# Mutating a minibinder against ribosomal protein uS11

A lone tryptophan sits on a strand of the small ribosomal subunit protein uS11, offering its broad ring to anything that docks there. This protein is our target, and the binder is an 84-residue helical minibinder.

Target: MARNRSSRTKKRKKLNIDRGVVHIKSTFNNTIITLSDLDGNTILWASGGTVGYSGSKKSTPYAAQLAADKIAKEALKLGLTRVSIEVKGPGAGREAAIRTIQAAGLVVDSIKDITPIPHNGCRPRRRRRV

Starting binder: SEEDEELEEALEEFLEGMDEEMAEDLEEMMERPERFLNRFFEAAAAEEDEDEDEDDEVYQIMREQRRKLNMLMRLFAEWRRRRQ

Backbone model:
Amino acid sequence: MARNRSSRTKKRKKLNIDRGVVHIKSTFNNTIITLSDLDGNTILWASGGTVGYSGSKKSTPYAAQLAADKIAKEALKLGLTRVSIEVKGPGAGREAAIRTIQAAGLVVDSIKDITPIPHNGCRPRRRRRV
Amino acid sequence: SEEDEELEEALEEFLEGMDEEMAEDLEEMMERPERFLNRFFEAAAAEEDEDEDEDDEVYQIMREQRRKLNMLMRLFAEWRRRRQ
């Protein structure tokens, strides 16, 4: 495109990127969400503890939702339109984070779960239903 | 400031819940955003009118990321010393 001429170097502070990768890393007690560009540079980050520093340290699902919402809104302001999502960890907030990113208006190209196989034996059962 | 104290408390709570796997991810994360943020603010400082950049939402986002990163780096270094 002719618009990508070198004379636009002064506009790089707006970042002018349209694609990125959202990394959702969760444990039972914490979630960290980062946004990187395709070159691997982390642009934004948030965790459950940092999005509501006014005493809103919440359970993992709610905190993950807040972190994802903040990341997605800031990404849109930076000019991103499309992301790939990589999810790691068993935490309860990962699906809430994914839904929040989709709801914010980013086009999700793919979702990849890279969680290691659990070594703790059988999965917990909530209760025997039927 | 009060905002810095609140952020510091939030980061300390975050670090209390951290395990070894997340610590490794955080170390990787902290290395890359510092490089990115430095390039961004160098470009912003080269502009003739830095006052306009203070009202820019992108600039404000990056300022907050820098502030959080600087504080996290300090607190994480202390967290790591306690683990050794």

The binder's first helix lies against target N30, S47, T50 and Y53. Its second crosses the target's strands and pairs acidic side chains with target K25 and K88, while its third reaches target E74, K77 and L78. The second and third both touch that tryptophan, W45.

All structures and binding outcomes here are computed, not measured. Each candidate is built from the parent sequence, meaning the best design so far, and mutations always refer to the binder.

## R32N

Is R32N predicted to bind at least as well as the parent sequence? Yes, it roughly matches it. In helix 2, asparagine keeps arginine's hydrogen bond to the backbone of target G40, suggesting that this contact needs no positive charge. A tie leaves the parent in place.

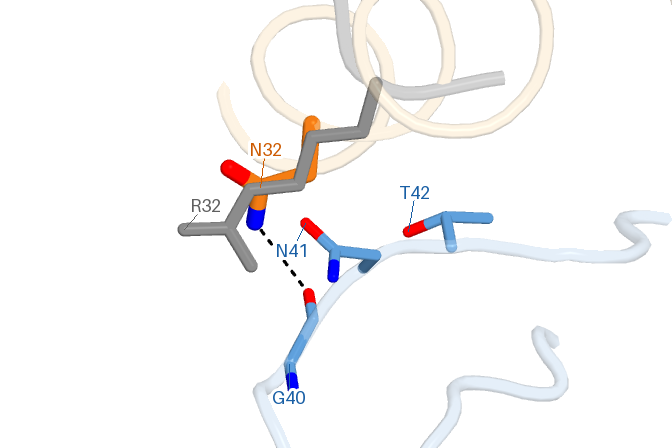
R32N beside target G40, N41 and T42, with the old side chain gray, the new one orange and target residues blue. Throughout, dashed lines are the polar contacts of just the one model drawn; the discussion ignores those that don't recur across predictions.

## P33Y and E47D

Do P33Y and E47D leave predicted binding unchanged? No, it goes down. Proline rests on target T42, while tyrosine also reaches I43 and W45 and hydrogen-bonds to the I43 backbone. However, binder M29 loses target T34, and loop residue 47 stops grazing target K13. Either mutation could be responsible.

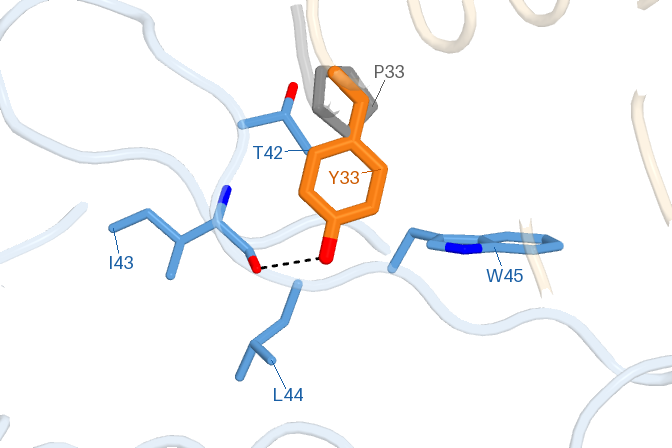
P33Y with target T42, I43, L44 and W45.

## I61Q

Does I61Q tighten the modelled grip? Seemingly not; it stays similar. Isoleucine in helix 3 leans on target E74 and K77, whereas glutamine meets L44, E74 and L78 and bonds to the E74 backbone. Binder K68 loses its bond to the target W45 backbone, perhaps offsetting the gain.

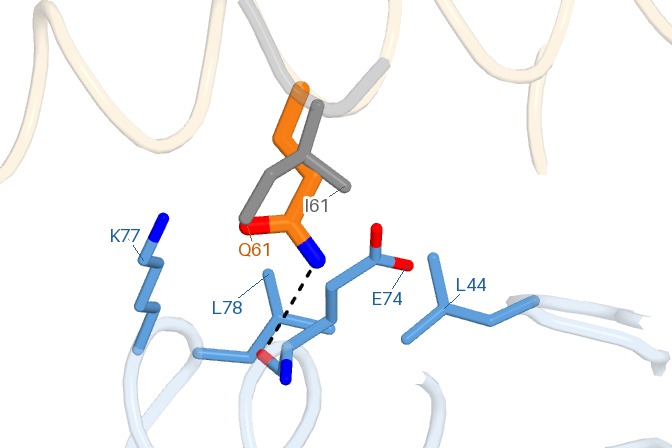
I61Q among target L44, E74, K77 and L78.

## P33H

Does P33H clear the bar set by the parent sequence? Yes, and its predicted binding is far better. Where proline only rests against target T42, histidine hydrogen-bonds to that residue's backbone and also contacts I43 and W45. A compact polar ring plausibly suits this strand because it can satisfy an exposed backbone group while covering nearby side chains. P33H is carried forward.

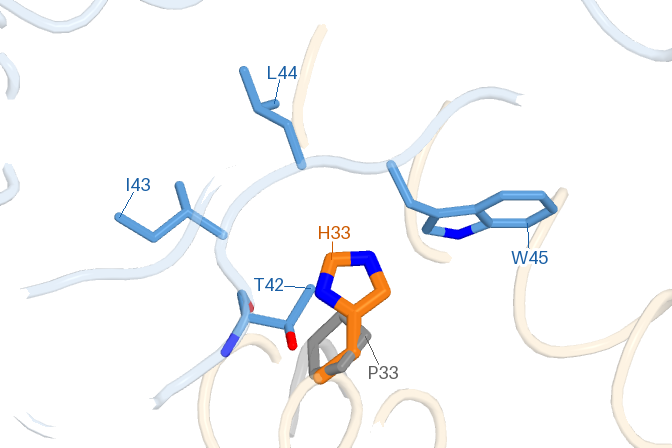
P33H against target T42, I43, L44 and W45.

## M29Y

Is computed binding the same after M29Y? No, it drops. Methionine in helix 2 lies against target T42 and W45. Tyrosine contacts target T34 instead, and binder H33 loses touch with W45 as well. A flexible chain probably fits beside the tryptophan better than a rigid ring does.

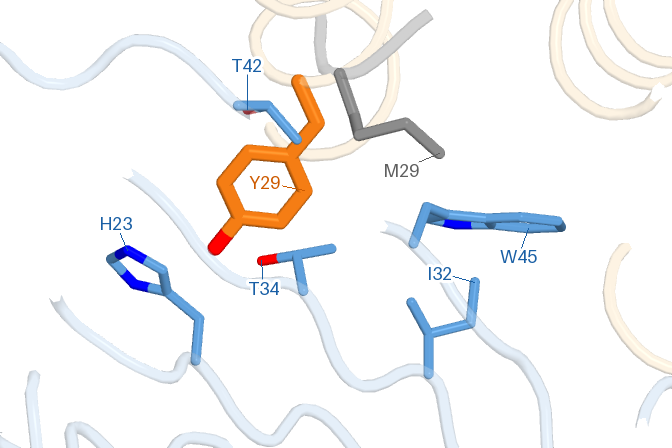
M29Y near target I32, T34, T42 and W45.

## E6L and K68E

With E6L and K68E, is the binder expected to hold on more tightly? Seemingly yes, slightly. In helix 3, glutamate gives up lysine's bond to the target W45 backbone but stays against that residue and forms a salt bridge with target K70. In helix 1, leucine brushes target S54, where glutamate had no lasting partner. The charge pairing is an appealing explanation, though neither mutation is tested alone. Both join the parent sequence.

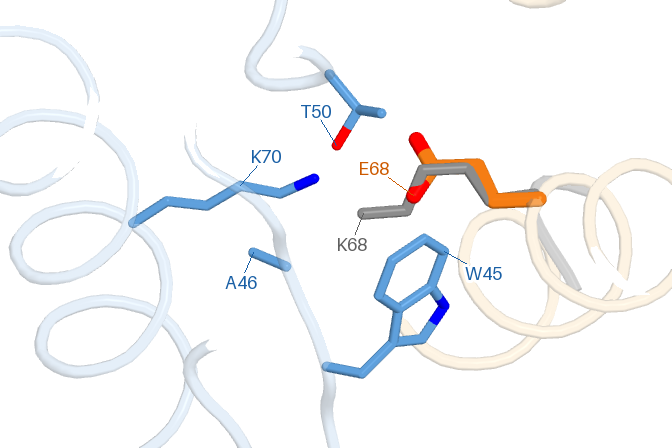
K68E with target W45, A46, T50 and K70.

## G17Q and R32G

Can a candidate with G17Q and R32G keep up with the parent? Yes, the predictions are about level. Glycine's backbone bond to target N30 gives way to a glutamine bond with target N29. Binder position 32 stays at the fringe, and H33 loses contact with target W45, so gains and losses may cancel.

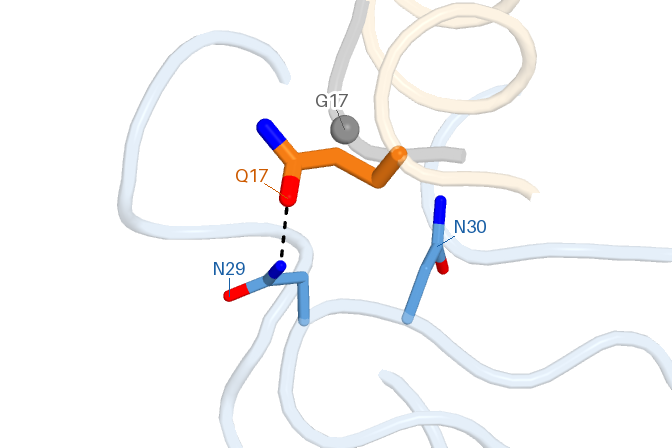
G17Q beside target N29 and N30.

## L6E, H33N, E47A and M62I

Do L6E, H33N, E47A and M62I leave modelled binding unchanged? Yes, essentially. Asparagine preserves the bond to the target T42 backbone and adds one to W45, which may let it stand in for histidine. Isoleucine keeps methionine's contact with target L78, alanine forfeits a salt bridge to target K13, and binder position 6 remains peripheral.

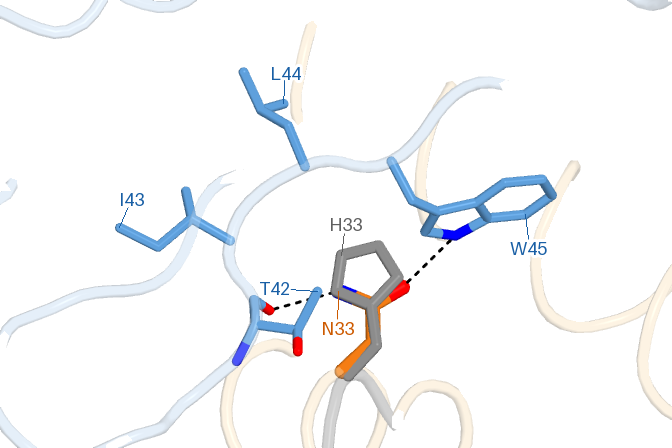
H33N with target T42, I43, L44 and W45.

## E12R, G17Q, F40Y and M62L

Do E12R, G17Q, F40Y and M62L strengthen the predicted hold? Seemingly yes, by a little. Binder residue 62 moves from target L78 to L15, which tyrosine at 40 touches just as phenylalanine did. The binder's new arginine finds no stable partner, and its Q17 only skims target N29 and N30. Elsewhere, binder E47 and D53 form salt bridges with the target's R12. The credit cannot be divided, and all four mutations are carried forward.

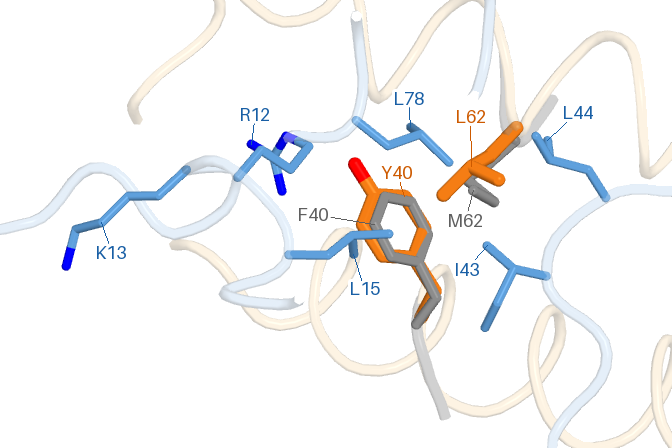
M62L and F40Y around target R12, L15, I43 and L78.

## F14L and R32G

Does the F14L and R32G candidate measure up to this parent sequence? Yes, it is predicted to match it. Leucine in helix 1 keeps target N30 and I32 but misses S47, while glycine stays marginal. The binder shifts, and new hydrogen bonds to target N29 and N41 may compensate for lost packing by binder M22 and L26.

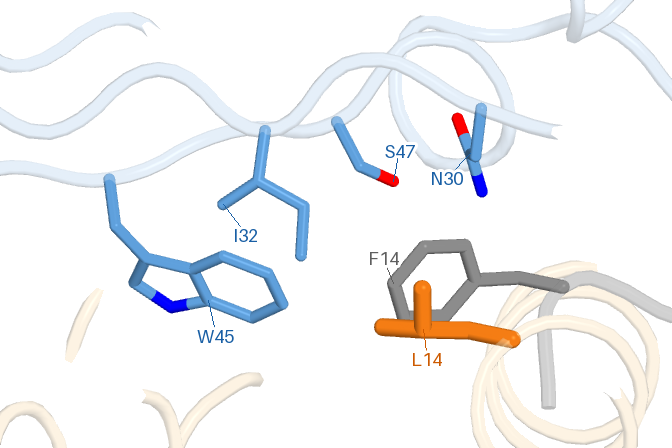
F14L near target N30, I32, W45 and S47.

## M18I and R32G

Is predicted binding unaffected by M18I and R32G? No, it weakens. Loop residue 18 grazes target N30 either way, and glycine loses arginine's light touch on target G40 and T42. The binder repositions, with its E21 trading target K88 for K25. Since R32G appears in earlier ties, M18I or the combination is the likelier cause.

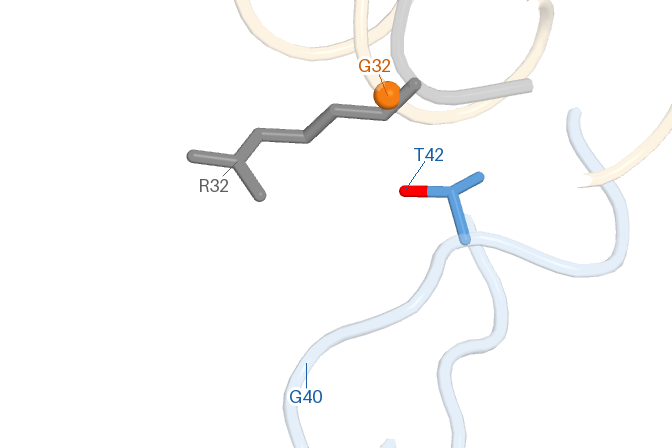
R32G beside target G40 and T42.

## F14L and D49E

Do F14L and D49E give a firmer computed grip? Seemingly not; it stays much the same. Leucine retains target N30 but loses I32 and S47, while loop residue 49, previously free, bonds through its backbone to target R8. A smaller hydrophobic residue again seems tolerable at binder position 14.

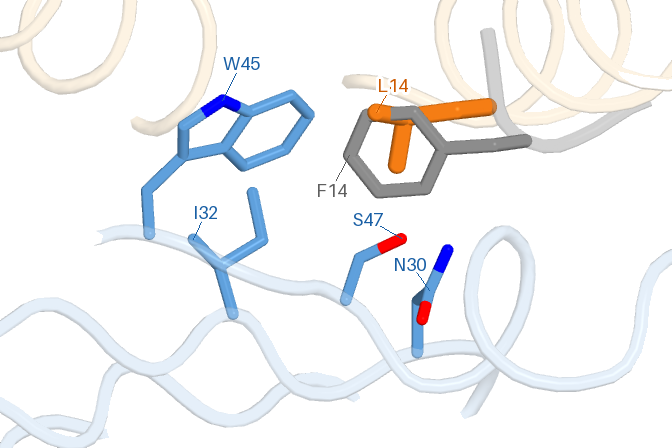
F14L with target N30, I32, W45 and S47.

## H33Q and Y40M

With H33Q and Y40M, does predicted binding reach the parent's level? No, it falls short. Methionine still touches target L15, but glutamine bonds to target W45 and the I43 backbone in place of the T42 backbone, and the binder shifts. Tyrosine at 33 also bonded to I43 in a weaker candidate, hinting that the backbone partner matters, though neither case isolates it.

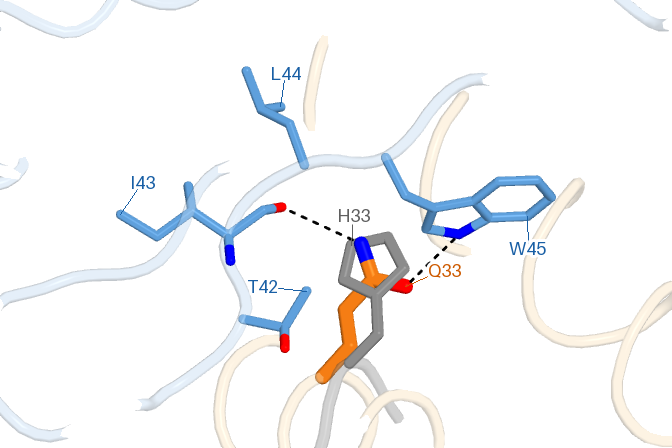
H33Q against target T42, I43, L44 and W45.

## E50T

Does E50T leave expected binding where it is? Yes, about unchanged. Neither glutamate nor threonine makes a lasting contact from this loop position, which probably explains the indifference.

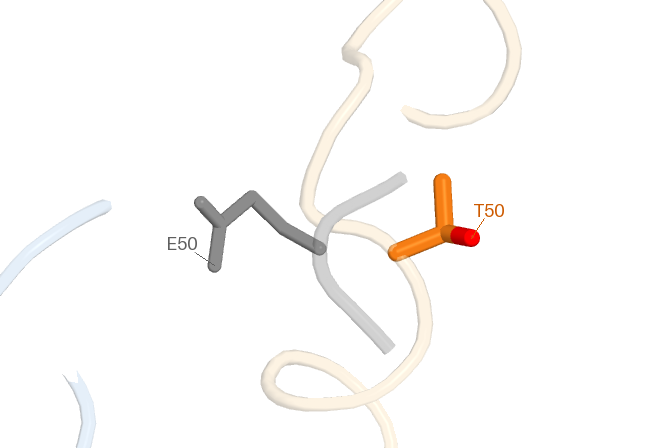
E50T, with the old binder laid onto the new pose and no target residue close enough to draw.

## H33I and F36L

Do H33I and F36L make the modelled hold tighter? Seemingly not; it loosens sharply. In the parent, H33 bonds to the target T42 backbone and F36 lies against target L15, N41 and I43. Isoleucine's side chain cannot hydrogen-bond, and leucine offers less surface than phenylalanine. Both losses could matter, but this candidate cannot be placed reliably enough to read its contacts.

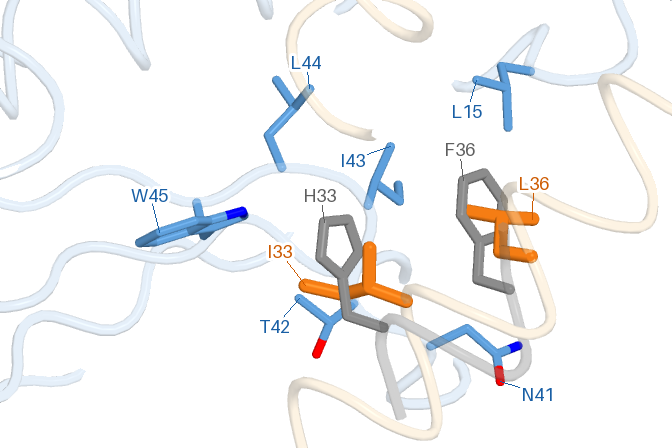
F36L and H33I with target L15, N41, T42, I43 and W45.

## F14L, R32G, E42A and E64R

Does a candidate carrying F14L, R32G, E42A and E64R clear the parent's bar? No, its predicted binding falls slightly short. Leucine keeps target I32 and exchanges N30 and S47 for W45. The other mutated positions make little or no contact before or after. The binder settles differently, pulling its M22 off target S26, N30 and I32, which may explain the dip.

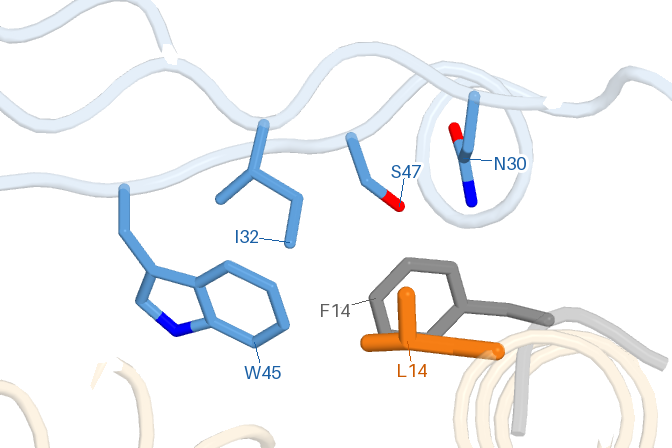
F14L among target N30, I32, W45 and S47.

## L6V and R32S

Does computed binding stay put with L6V and R32S? No, it declines. Valine keeps leucine's contact with target Y53, and serine turns a glancing contact into a bond with the target T42 backbone. Yet the binder moves and its M22 again loses packing. Similar losses occur in tied candidates, so the contacts do not fully explain this result.

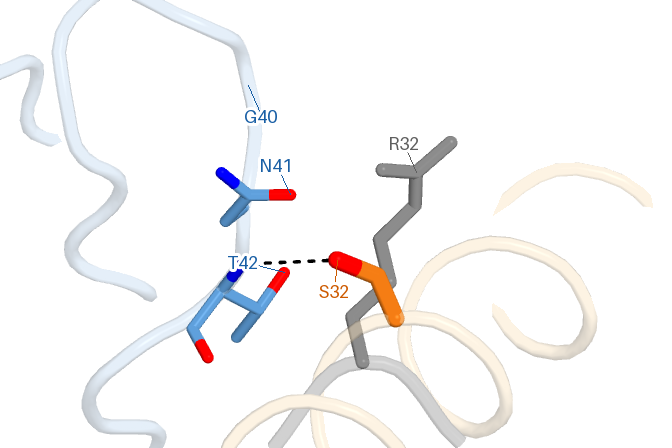
R32S beside target G40, N41 and T42.

## A10N

Is the A10N candidate predicted to hold on more tightly? Seemingly not; its grip is similar. Alanine skims target G49, T50 and Y53, while asparagine settles on G49 and bonds to the G52 backbone. Binder D25 loses its salt bridge to target K88, possibly cancelling the benefit.

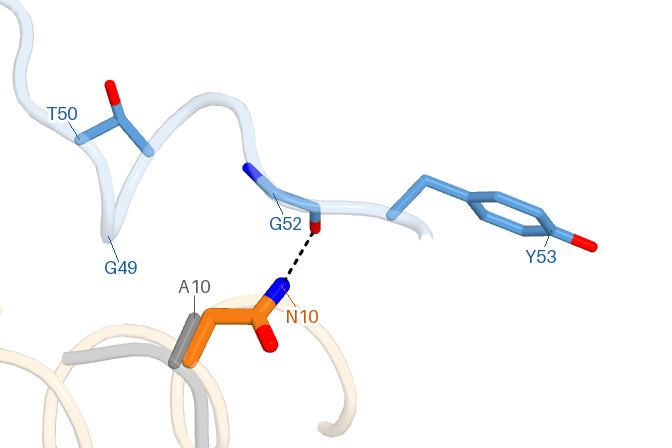
A10N near target G49, T50, G52 and Y53.

## L7I, F14R, E50I and I61K

Can L7I, F14R, E50I and I61K together equal the parent sequence? No, predicted binding is far worse. Binder L7 and E50 have no regular partners, but F14 covers target N30, I32 and S47, and I61 meets target E74, K77 and L78. Putting positive charges into both packed sites, against an already basic target, is a plausible cause. The modelled placement is too uncertain to show new contacts.

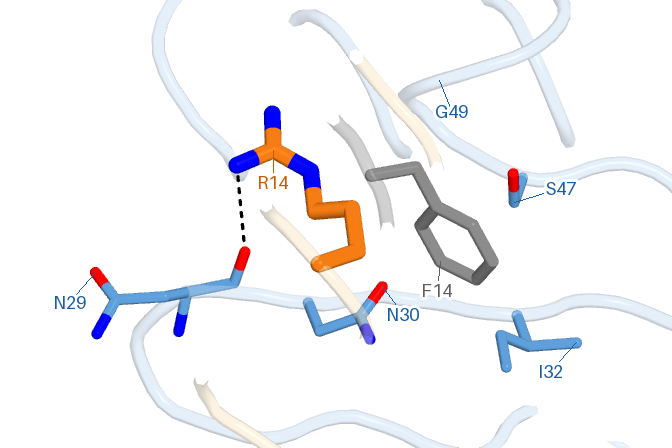
F14R with target N29, N30, I32, S47 and G49.

## What uS11 wants from a binder

The best design combines E6L, E12R, G17Q, P33H, F40Y, M62L and K68E. It is predicted to bind far better than the start, with a confidently modelled interface.

Final binder: SEEDELLEEALREFLEQMDEEMAEDLEEMMERHERFLNRYFEAAAAEEDEDEDEDDEVYQILREQRRELNMLMRLFAEWRRRRQ

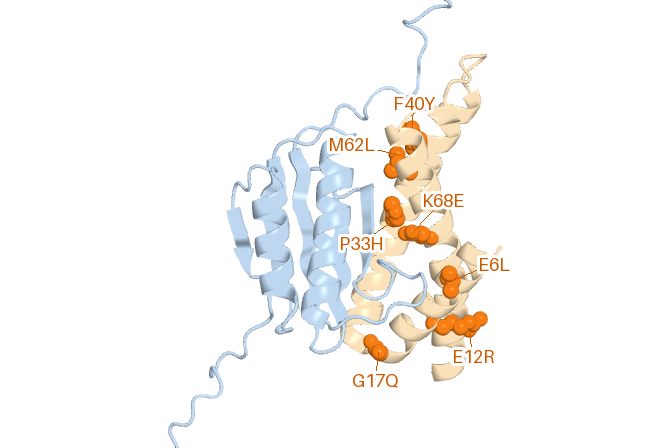
The final complex, with the target pale blue, the binder pale orange and side chains that differ from the start as orange spheres.

Above all, the predictions favor a compact polar side chain at binder position 33 that bonds to the target T42 backbone while touching W45. Histidine gives the one large gain, and asparagine appears to substitute. Nearby, flexible methionine is preferred to tyrosine at position 29.

Around that center, the favored design relies on hydrophobic packing. Binder F14, M22 and L26 cover target I32, with leucine apparently tolerated at 14. Binder F36, Y40, V58 and L62 gather around target L15, and binder L11 and L72 flank W45. Position 61 accepts isoleucine or neutral glutamine against the target helix. Acidic residues complete the interface: binder E21 and D25 pair with target K88, E47 and D53 with target R12, E57 with target K77, and E68 with target K70.

The predictions argue against removing the hydrogen bond at 33 together with the ring at 36, and against positive charges at 14 and 61, although both warnings come from combined mutations. They also give little reason to chase extra hydrogen bonds at the rim, where a new contact often comes with a loss elsewhere.